# Designing a nanobody against a MORN repeat protein

The target is a MORN repeat variant from Mucilaginibacter, possibly one domain of a larger protein. The site lies mostly on strands, where aromatic side chains mix with charged ones. All structures and outcomes here are computed by a prediction model and may not match real binding.

Target sequence: MKFIYTTFLIFVYCNSFGQKIPDYGLHKVRITDTDRTILAEIIPVNSNPDVQSTLTYYWYATNKVHTLQGGFSGRLLNGAYIETYLNHNNRTQGTFKKGLKDGTWKDWDEHGNLIQVVNWRNGIRSGIFSFFNPDGSLKESGEYRKNELDGPVVFHESRDSSRKIYYNNGKALEGKPRSLFDKVNIFKKKPKPGKGHA

Starting nanobody: QVQLVESGGGLVQPGGSLRLSCAASGFPLGHYSVGWYRQAPGKQRELVARFSEYRPPKYADSVKGRFTISGDNAKNTVYLQMNSLKPEDTAVYYCNAGDRGGPGDDGGGEYWGQGTQVTVSS

Predicted complex (target, then binder):
């Protein structure tokens, strides 16, 4: 009778020590680095998805977030991702899907100003992006398609001035907006003979 | 078509200086975080310096105080000023561009240059 109770207490104590960190909530990790705190969700169980050689994967191992193009060697990030500066201001927020950036990603400076919003799909920049000045005004906006600039990119040079550059598959077509070409046509009056000073 | 082209490598004596340049074409470098990585023979590629326009530069401990990363948006170019060079700095140096936000970049971002050789030897 007495020895049974003693043995039970020893097993309970050993089991409690060995089970102090159950896997409940191991889908969330907190990492404190020299310049930031990371809160991240990781894939509930190890999986081996088909890896695409051109994509950058994000995974957790050894109390660190790792990146590699075309591979990984730990638990893929999956779900919410949050970084804060050491002063507790937001730094980065976004979502991972099986190690790949997905959805809307936001970044702030140390002073709490939103700096950028970028959209991702399956590890590829895709959709609208916005970059901001520290005062909160829009600096630049446009669209990515398959990681490349596509269509008009608007640069806000001041509160009253902006310009567009048109991109096709990541290449700037011409630095001039169409309205500027219309204005240049008005100035072609000068090529008429004898009108060089008008 | 995204391209990164490094220049400024060469042979230099210990204690000397070099300035590496990385010129980008096909995309504005301001949309990316840009860094320098190096690989010595028989070693893994390692981060040397990295920055983006809204975050302080990050340096490897082995180069702090000797190397400076900087950018020139008008030339779409990033520089690595390397002072007080040591034989241990001998490597191929690669320019890299990746996401300017988000987590770390142990392996770097998606765009790599071809590399430029730096040799520090008497």
């Amino acid at each position: 009778m007495k020895f049974i109770y003693t043995t039970f207490l020893i097993f309970v104590y050993c089991n409690s020590f060995g089970q102090k960190i159950p896997d409940y909530g191991l889908h969330k990790v907190r990492i404190t680095d020299t310049d930031r705190t990371i809160l991240a969700e990781i894939i509930p169980v190890n999986s081996n998805p088909d890896v695409q050689s051109t994509l950058t994967y994000y995974w957790y191992a050894t109390n660190k977030v790792h990146t590699l193009q075309g591979g990984f060697s730990g638990r893929l990030l999956n779900g919410a991702y949050i970084e804060t500066y050491l002063n507790h201001n937001n730094r980065t927020q976004g979502t991972f899907k099986k190690g790949l950036k997905d959805g809307t990603w936001k970044d702030w400076d140390e002073h709490g100003n939103l700096i950028q919003v970028v959209n991702w799909r399956n590890g590829i920049r895709s959709g609208i992006f916005s970059f901001f000045n520290p005062d909160g005004s829009l600096k630049e906006s446009g669209e990515y398609r398959k990681n490349e600039l596509d269509g008009p990119v608007v640069f806000h040079e001041s509160r009253d001035s902006s310009r567009k550059i048109y991109y096709n598959n990541g290449k700037a077509l011409e630095g001039k907006p169409r309205s500027l070409f219309d204005k240049v046509n008005i100035f072609k009056k000068k090529p008429k003979p004898g009108k060089g000073h008008a | 078509q995204v391209q990164l082209v490094e220049s400024g490598g060469g042979l230099v004596q210990p204690g000397g200086s070099l300035r590496l340049s990385c010129a980008a074409s096909g995309f504005p470098l301001g949309h990316y975080s840009v860094g320098w990585y190096r690989q010595a023979p028989g070693k893994q590629r390692e981060l040397v310096a990295r920055f983006s326009e809204y975050r302080p530069p990050k340096y490897a401990d082995s180069v702090k105080g000797r190397f400076t990363i900087s950018g020139d948006n008008a030339k779409n170019t990033v520089y690595l000023q390397m002072n007080s060079l040591k034989p241990e700095d001998t490597a191929v140096y690669y320019c890299n561009a990746g996401d300017r936000g988000g987590p770390g970049d142990d392996g770097g971002g998606e765009y790599w240059g071809q590399g430029t050789q730096v040799t520090v030897s008497s």

Numbering is sequential along each chain, with no antibody scheme. Mutations are always in the binder, and each design is compared with the template, the best design so far.

## CDR3 and its neighboring loops

Q: Asp105, Asp106 and Gly108 in CDR3 only graze target Thr67. Which way does binding move with D105Y, D106H and G108L?

A: Predicted binding deteriorates sharply, and no reliable pose emerges. The loop may not accommodate so much added bulk, but no one mutation can be blamed.

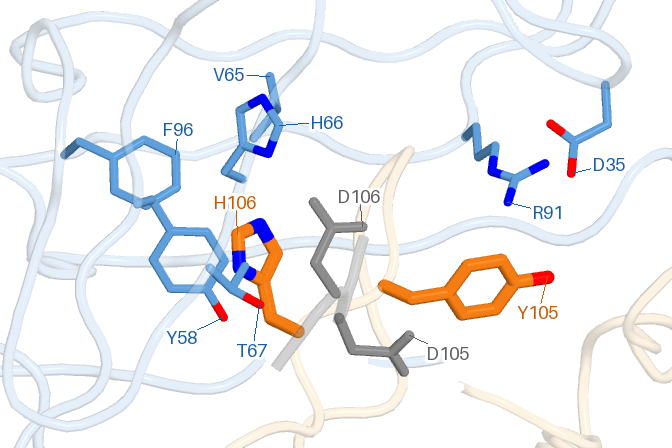
D105Y and D106H, overlaid on the template pose near target Thr67 and Arg91, with old side chains gray, new ones orange and target residues blue. These views use one predicted model apiece and draw its polar contacts as dashes; the text follows the consensus of the predictions, so the two can differ.

Q: Binder Tyr54 rests on target Asp107 and Ile115, Arg55 bonds to target Arg91, Thr92 and Asp107, and Arg100 meets target Gln116 and Phe131. Briefly, what do Y54K, R55H and R100I do?

A: They impair predicted binding. Lys54 keeps only target Ile115, Ile100 keeps only Gln116, and His55 just brushes Tyr85. Losing the arginines' hydrogen bonds and salt bridge is a plausible cause.

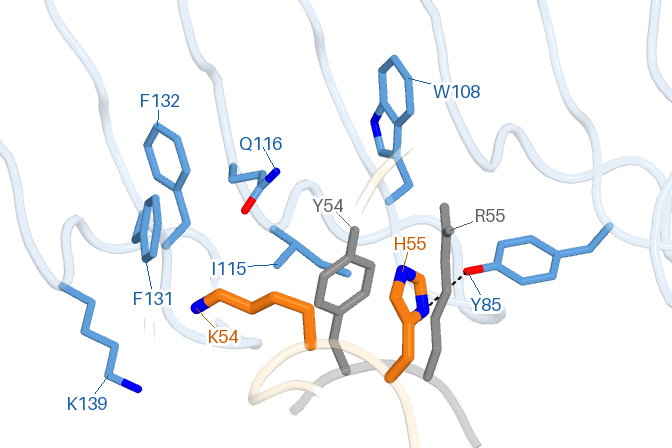
Y54K and R55H near target Tyr85 and Ile115.

Q: Binder Tyr111 has no lasting target contact. Should Y111L be avoided?

A: Yes, predicted binding drops steeply, with no dependable pose. Contacts do not explain this; the ring may support CDR3's shape.

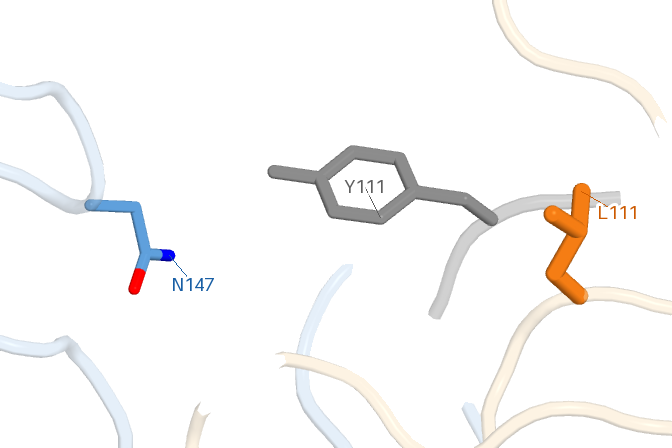
Y111L near target Asn147.

Q: Binder Pro28 touches target Leu149, Asp99 meets target Lys101 and Trp120, and Pro103 nestles against target Tyr58, Tyr81, Phe96 and Trp105. Is affinity likely to rise or fall with P28Y, D99Y and P103L?

A: It is predicted to fall greatly. The binder shifts: Tyr28 loses contact, Tyr99 lands on target Leu149, and Leu103 leaves the aromatic cluster. Proline's compact ring probably suits that cluster, though its role is not isolated.

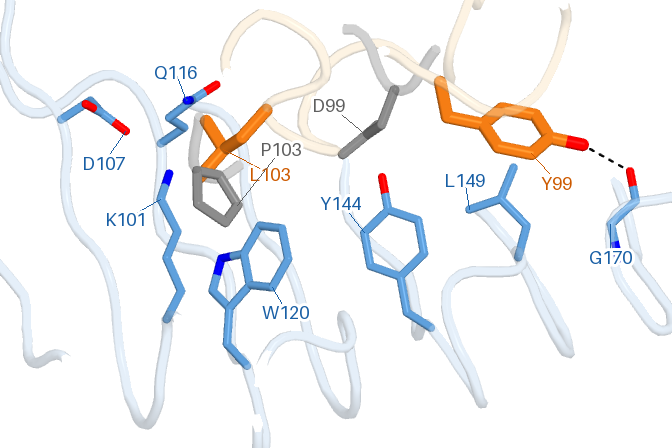
D99Y and P103L near target Lys101 and Leu149, with the template overlaid on the new pose.

Q: Binder Gly107 grazes target Thr67, and Glu110 forms a salt bridge with target Arg125. Do G107P and E110D improve recognition?

A: No, modelled recognition worsens greatly. Asp110 keeps the bridge and adds target Asn147, but Pro107 makes no stable contact, and the pose shifts, costing binder His31 and Tyr54 contacts. A stiffer loop or shorter acid may pull the binder out of place.

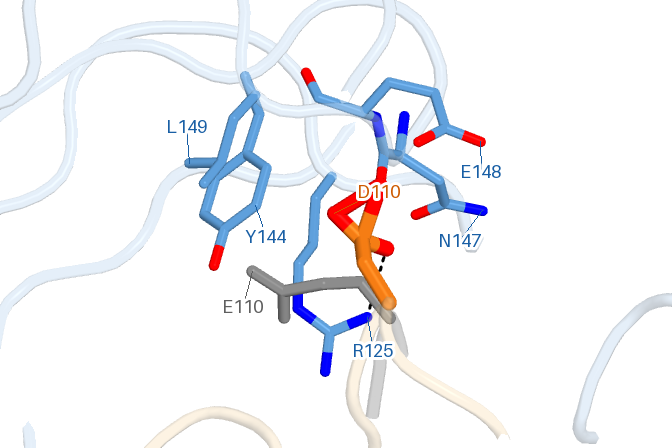
E110D near target Arg125 and Asn147, with the template overlaid on the new pose.

## Around CDR2

Q: Binder Tyr54 lies against target Asp107 and Ile115. In which direction does Y54R move binding?

A: Upward: predicted binding improves, and this design becomes the template. Arg54 still touches target Ile115, adds Pro134, forms a salt bridge with Asp109 and hydrogen-bonds to the backbone of Leu114 and Phe132. Arginine's long reach and multiple hydrogen-bond donors seem to suit this spot; the earlier lysine made none of these bonds.

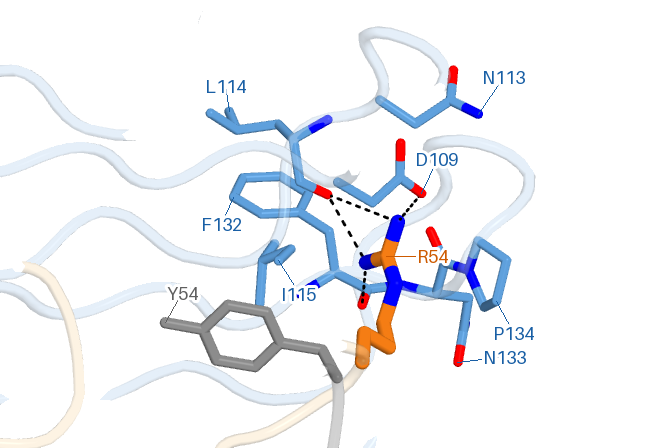
Y54R near target Asp109, Leu114 and Phe132.

Q: Binder His31 lies on target Phe129, Phe131 and Leu149 and hydrogen-bonds to Glu140 and Tyr144, while Arg54 pairs with target Asp109. In short, how do H31L and R54I affect binding?

A: The model says they impair it. The pose shifts, Leu31 retains only target Phe129 and Leu149, and Ile54 rests on Asp107, Ile115 and Gln116. Hydrocarbon side chains cannot replace the polar bonds, which likely matters.

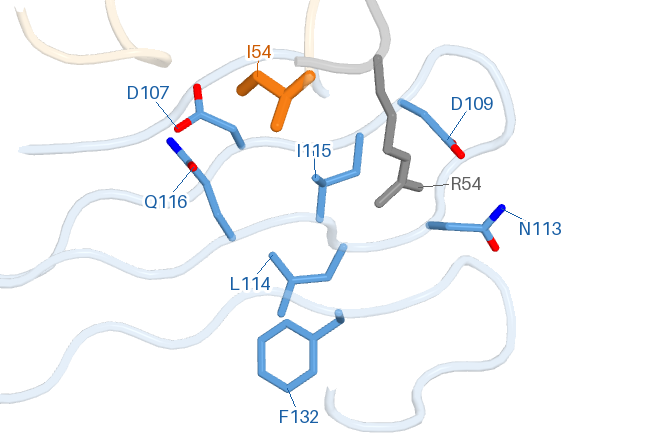
R54I near target Asp109, Ile115 and Gln116.

Q: Binder Glu53 pairs with target Lys139, Arg54 with target Asp109, and Gly107 skims target Thr67. Are E53P, R54Y and G107P best avoided?

A: As a set, yes: predicted binding drops. Pro107 settles on target Thr67, but Pro53 has no lasting contact and Tyr54 keeps only Ile115. Binder Arg55 also loses hydrogen bonds, so a weaker CDR2 network may be responsible.

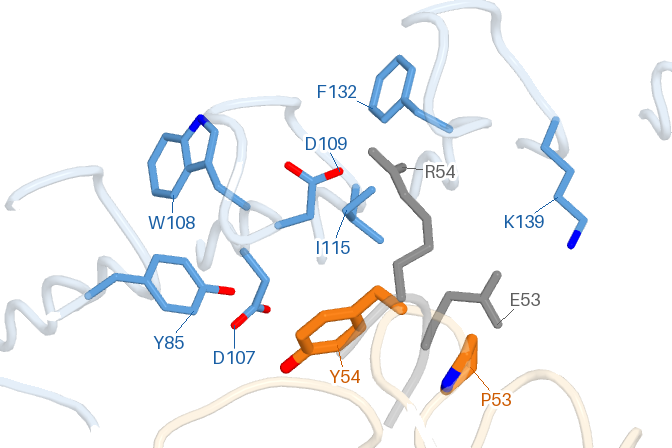
E53P and R54Y near target Asp109, Ile115 and Lys139.

Q: Binder Arg54 bonds to target Asp109 and nearby backbone, Gly108 skims target Thr56, Thr67 and Gln69, and Gly109 has no stable contact. Would R54Y, G108S and G109A gain or lose affinity?

A: Likely neither; predicted affinity holds, and the template stays. Tyr54 gives up the arginine's bonds, but Ser108 rests on target Thr67, Ala109 brushes Thr56 and Gln69, and binder Glu110's backbone bonds to Gln69. These CDR3 gains may offset the loss.

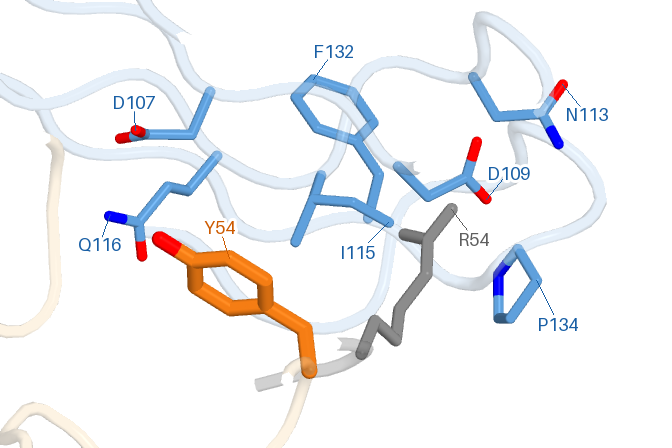
R54Y near target Asp107, Asp109 and Ile115.

Q: Binder Leu29 has no regular target contact, Arg54 holds target Asp109, and Gly107 brushes target Thr67. Do L29V, R54Y and G107P give better recognition?

A: No, predicted recognition worsens. Val29 stays off the target, Pro107 meets target Thr67, and Tyr54 lies on Asp107 and Ile115. Binder positions 54 and 55 again lose polar bonds, apparently without enough compensation.

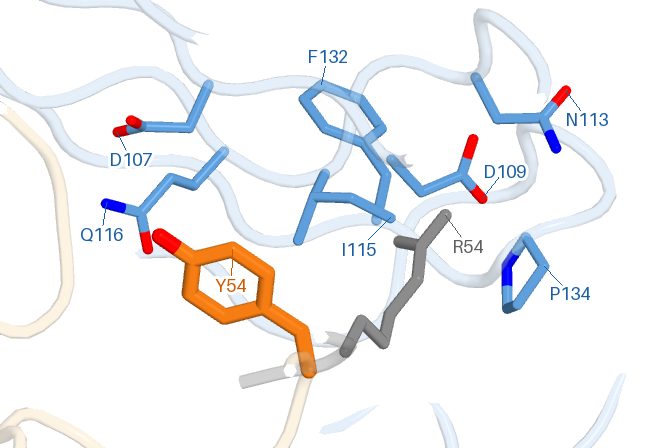
R54Y near target Asp109, Ile115 and Phe132.

## CDR3 and CDR1

Q: Binder Glu110 pairs with target Arg125. Which way does E110Q shift binding?

A: No clear change is predicted, so the template stands. Gln110 hydrogen-bonds to target Thr56 and touches Gln69, while binder Tyr32 gains a bond to Arg125. The exchange seems even, suggesting the charge is dispensable.

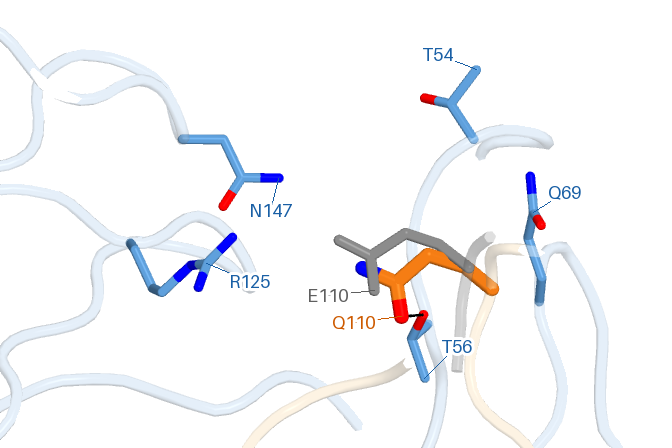
E110Q near target Thr56, Gln69 and Arg125.

Q: Binder His31 bonds to target Glu140 and Tyr144, Gly98 grazes target Arg125, and Gly101's backbone bonds to target Lys101. Briefly, what follows from H31L, G98D and G101Y?

A: Predicted binding is severely impaired, and the model finds no convincing pose. Losing histidine's bonds or crowding CDR3 at its glycines could each contribute.

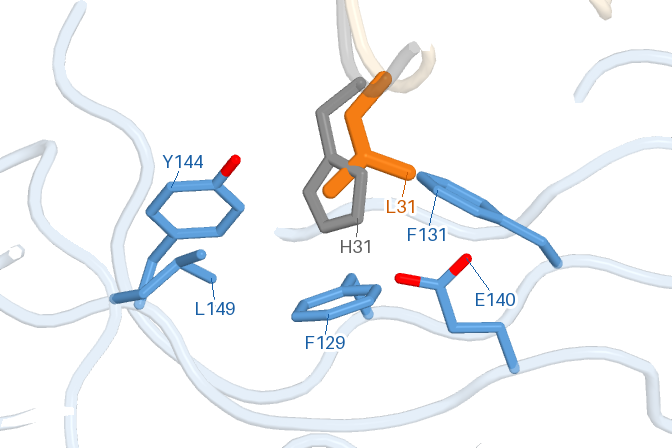
H31L, overlaid on the template pose near target Phe129, Glu140 and Tyr144.

Q: Binder Glu53 forms a salt bridge with target Lys139, and Gly107 only grazes target Thr67. Should E53P and G107L be avoided?

A: No, they boost predicted binding and are carried into the template. Pro53 gives up the bridge and merely brushes target Ile115, while Leu107 lies against Thr67. Leucine may cover exposed surface without constraining the backbone as proline does, though the two mutations are not separated.

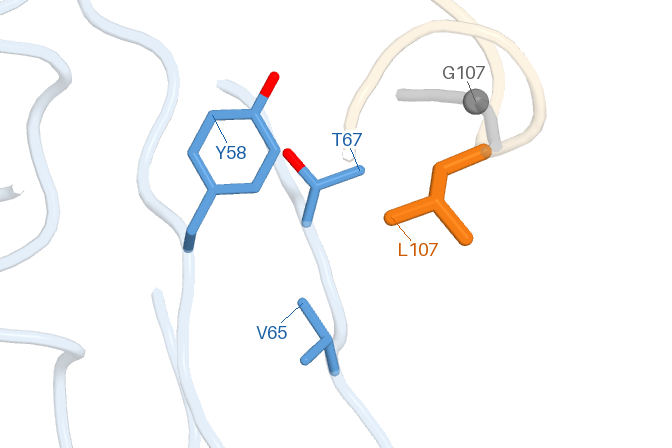
G107L near target Tyr58, Val65 and Thr67.

Q: Binder Gly30 now skims target Phe131, Gly108 skims Thr67, and Glu110 skims Thr56 and Gln69. Are G30R, G108A and E110Q likely to gain or lose affinity?

A: They are predicted to gain it, and all three join the template. Arg30 forms a salt bridge with target Glu140 and lies on Phe155. Gln110 bonds to target Thr56, while Ala108 still only grazes Thr67. Since E110Q alone was neutral earlier, Arg30 is a plausible but unproven source of the gain.

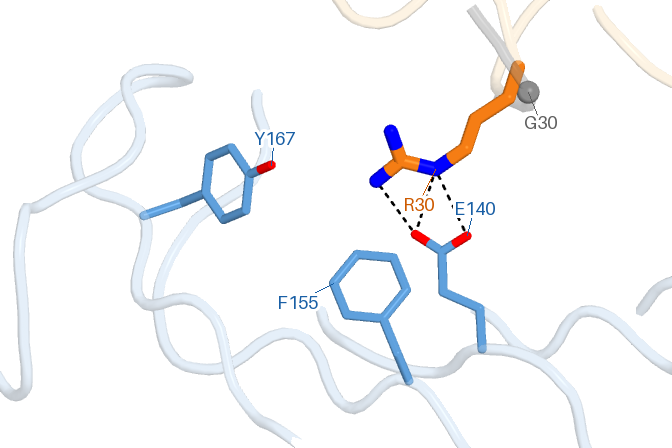
G30R near target Glu140, Phe155 and Tyr167.

Q: Binder Arg54 bonds to target Asp109 and nearby backbone, Asp99 meets target Tyr58 and Trp120, and Pro103 sits in the target's aromatic cluster. Do R54A, D99S and P103F improve recognition?

A: No, computed recognition is far worse. Ala54 loses the polar bonds, Ser99 moves to target Arg125 and Asn147, and Phe103 stays in the cluster but loses Phe96. Binder Asp106 and Leu107 also lose contacts, perhaps because the larger ring displaces the loop.

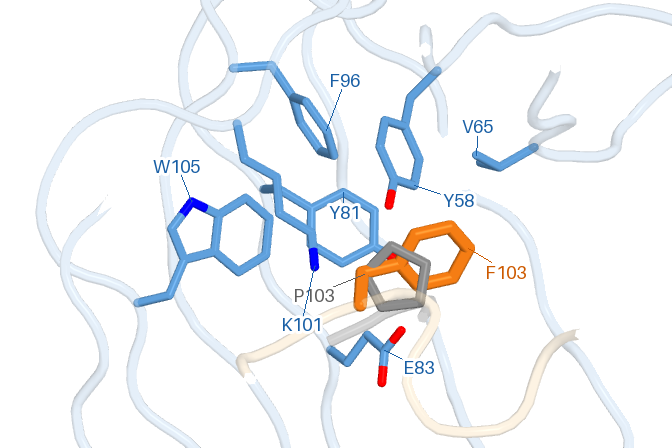
P103F near target Tyr58, Tyr81, Phe96 and Trp105.

## The whole interface

The best design carries G30R, E53P, Y54R, G107L, G108A and E110Q. Its predicted binding is far better than the starting design's, and its interface is confidently modelled.

Final nanobody: QVQLVESGGGLVQPGGSLRLSCAASGFPLRHYSVGWYRQAPGKQRELVARFSPRRPPKYADSVKGRFTISGDNAKNTVYLQMNSLKPEDTAVYYCNAGDRGGPGDDLAGQYWGQGTQVTVSS

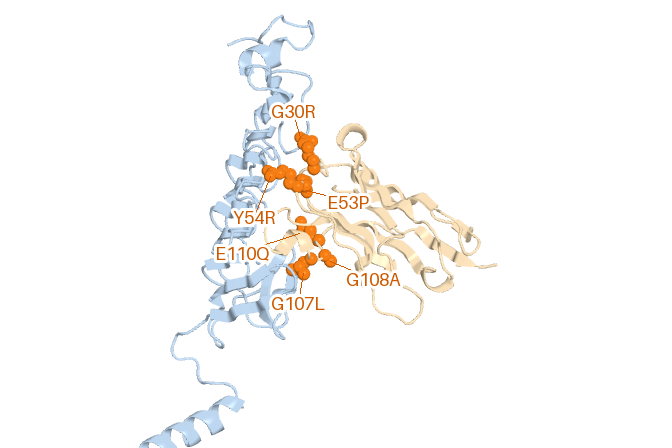
The final complex, with the target pale blue, the binder pale orange and side chains that differ from the start as orange spheres.

The predictions favor long, positive side chains facing the target's acids: binder Arg30 at Glu140, Arg54 at Asp109 and Arg55 at Asp107. Of these, only Arg54's benefit is shown in isolation. They also favor binder His31, which both packs and hydrogen-bonds around target Phe129, Glu140 and Tyr144.

In CDR3, they favor compact Pro103 in the target's aromatic cluster, hydrophobic Leu107 against target Tyr58, Val65 and Thr67, and polar Asp99 and Arg100 at target Tyr58 and Gln116. Binder position 110 accepts glutamate or glutamine.

The models argue against replacing binder Tyr111 with leucine, despite its lack of target contact. On evidence from combined mutations only, they also disfavor proline at 107, hydrocarbon side chains at 31 or 54, and added bulk elsewhere in CDR3.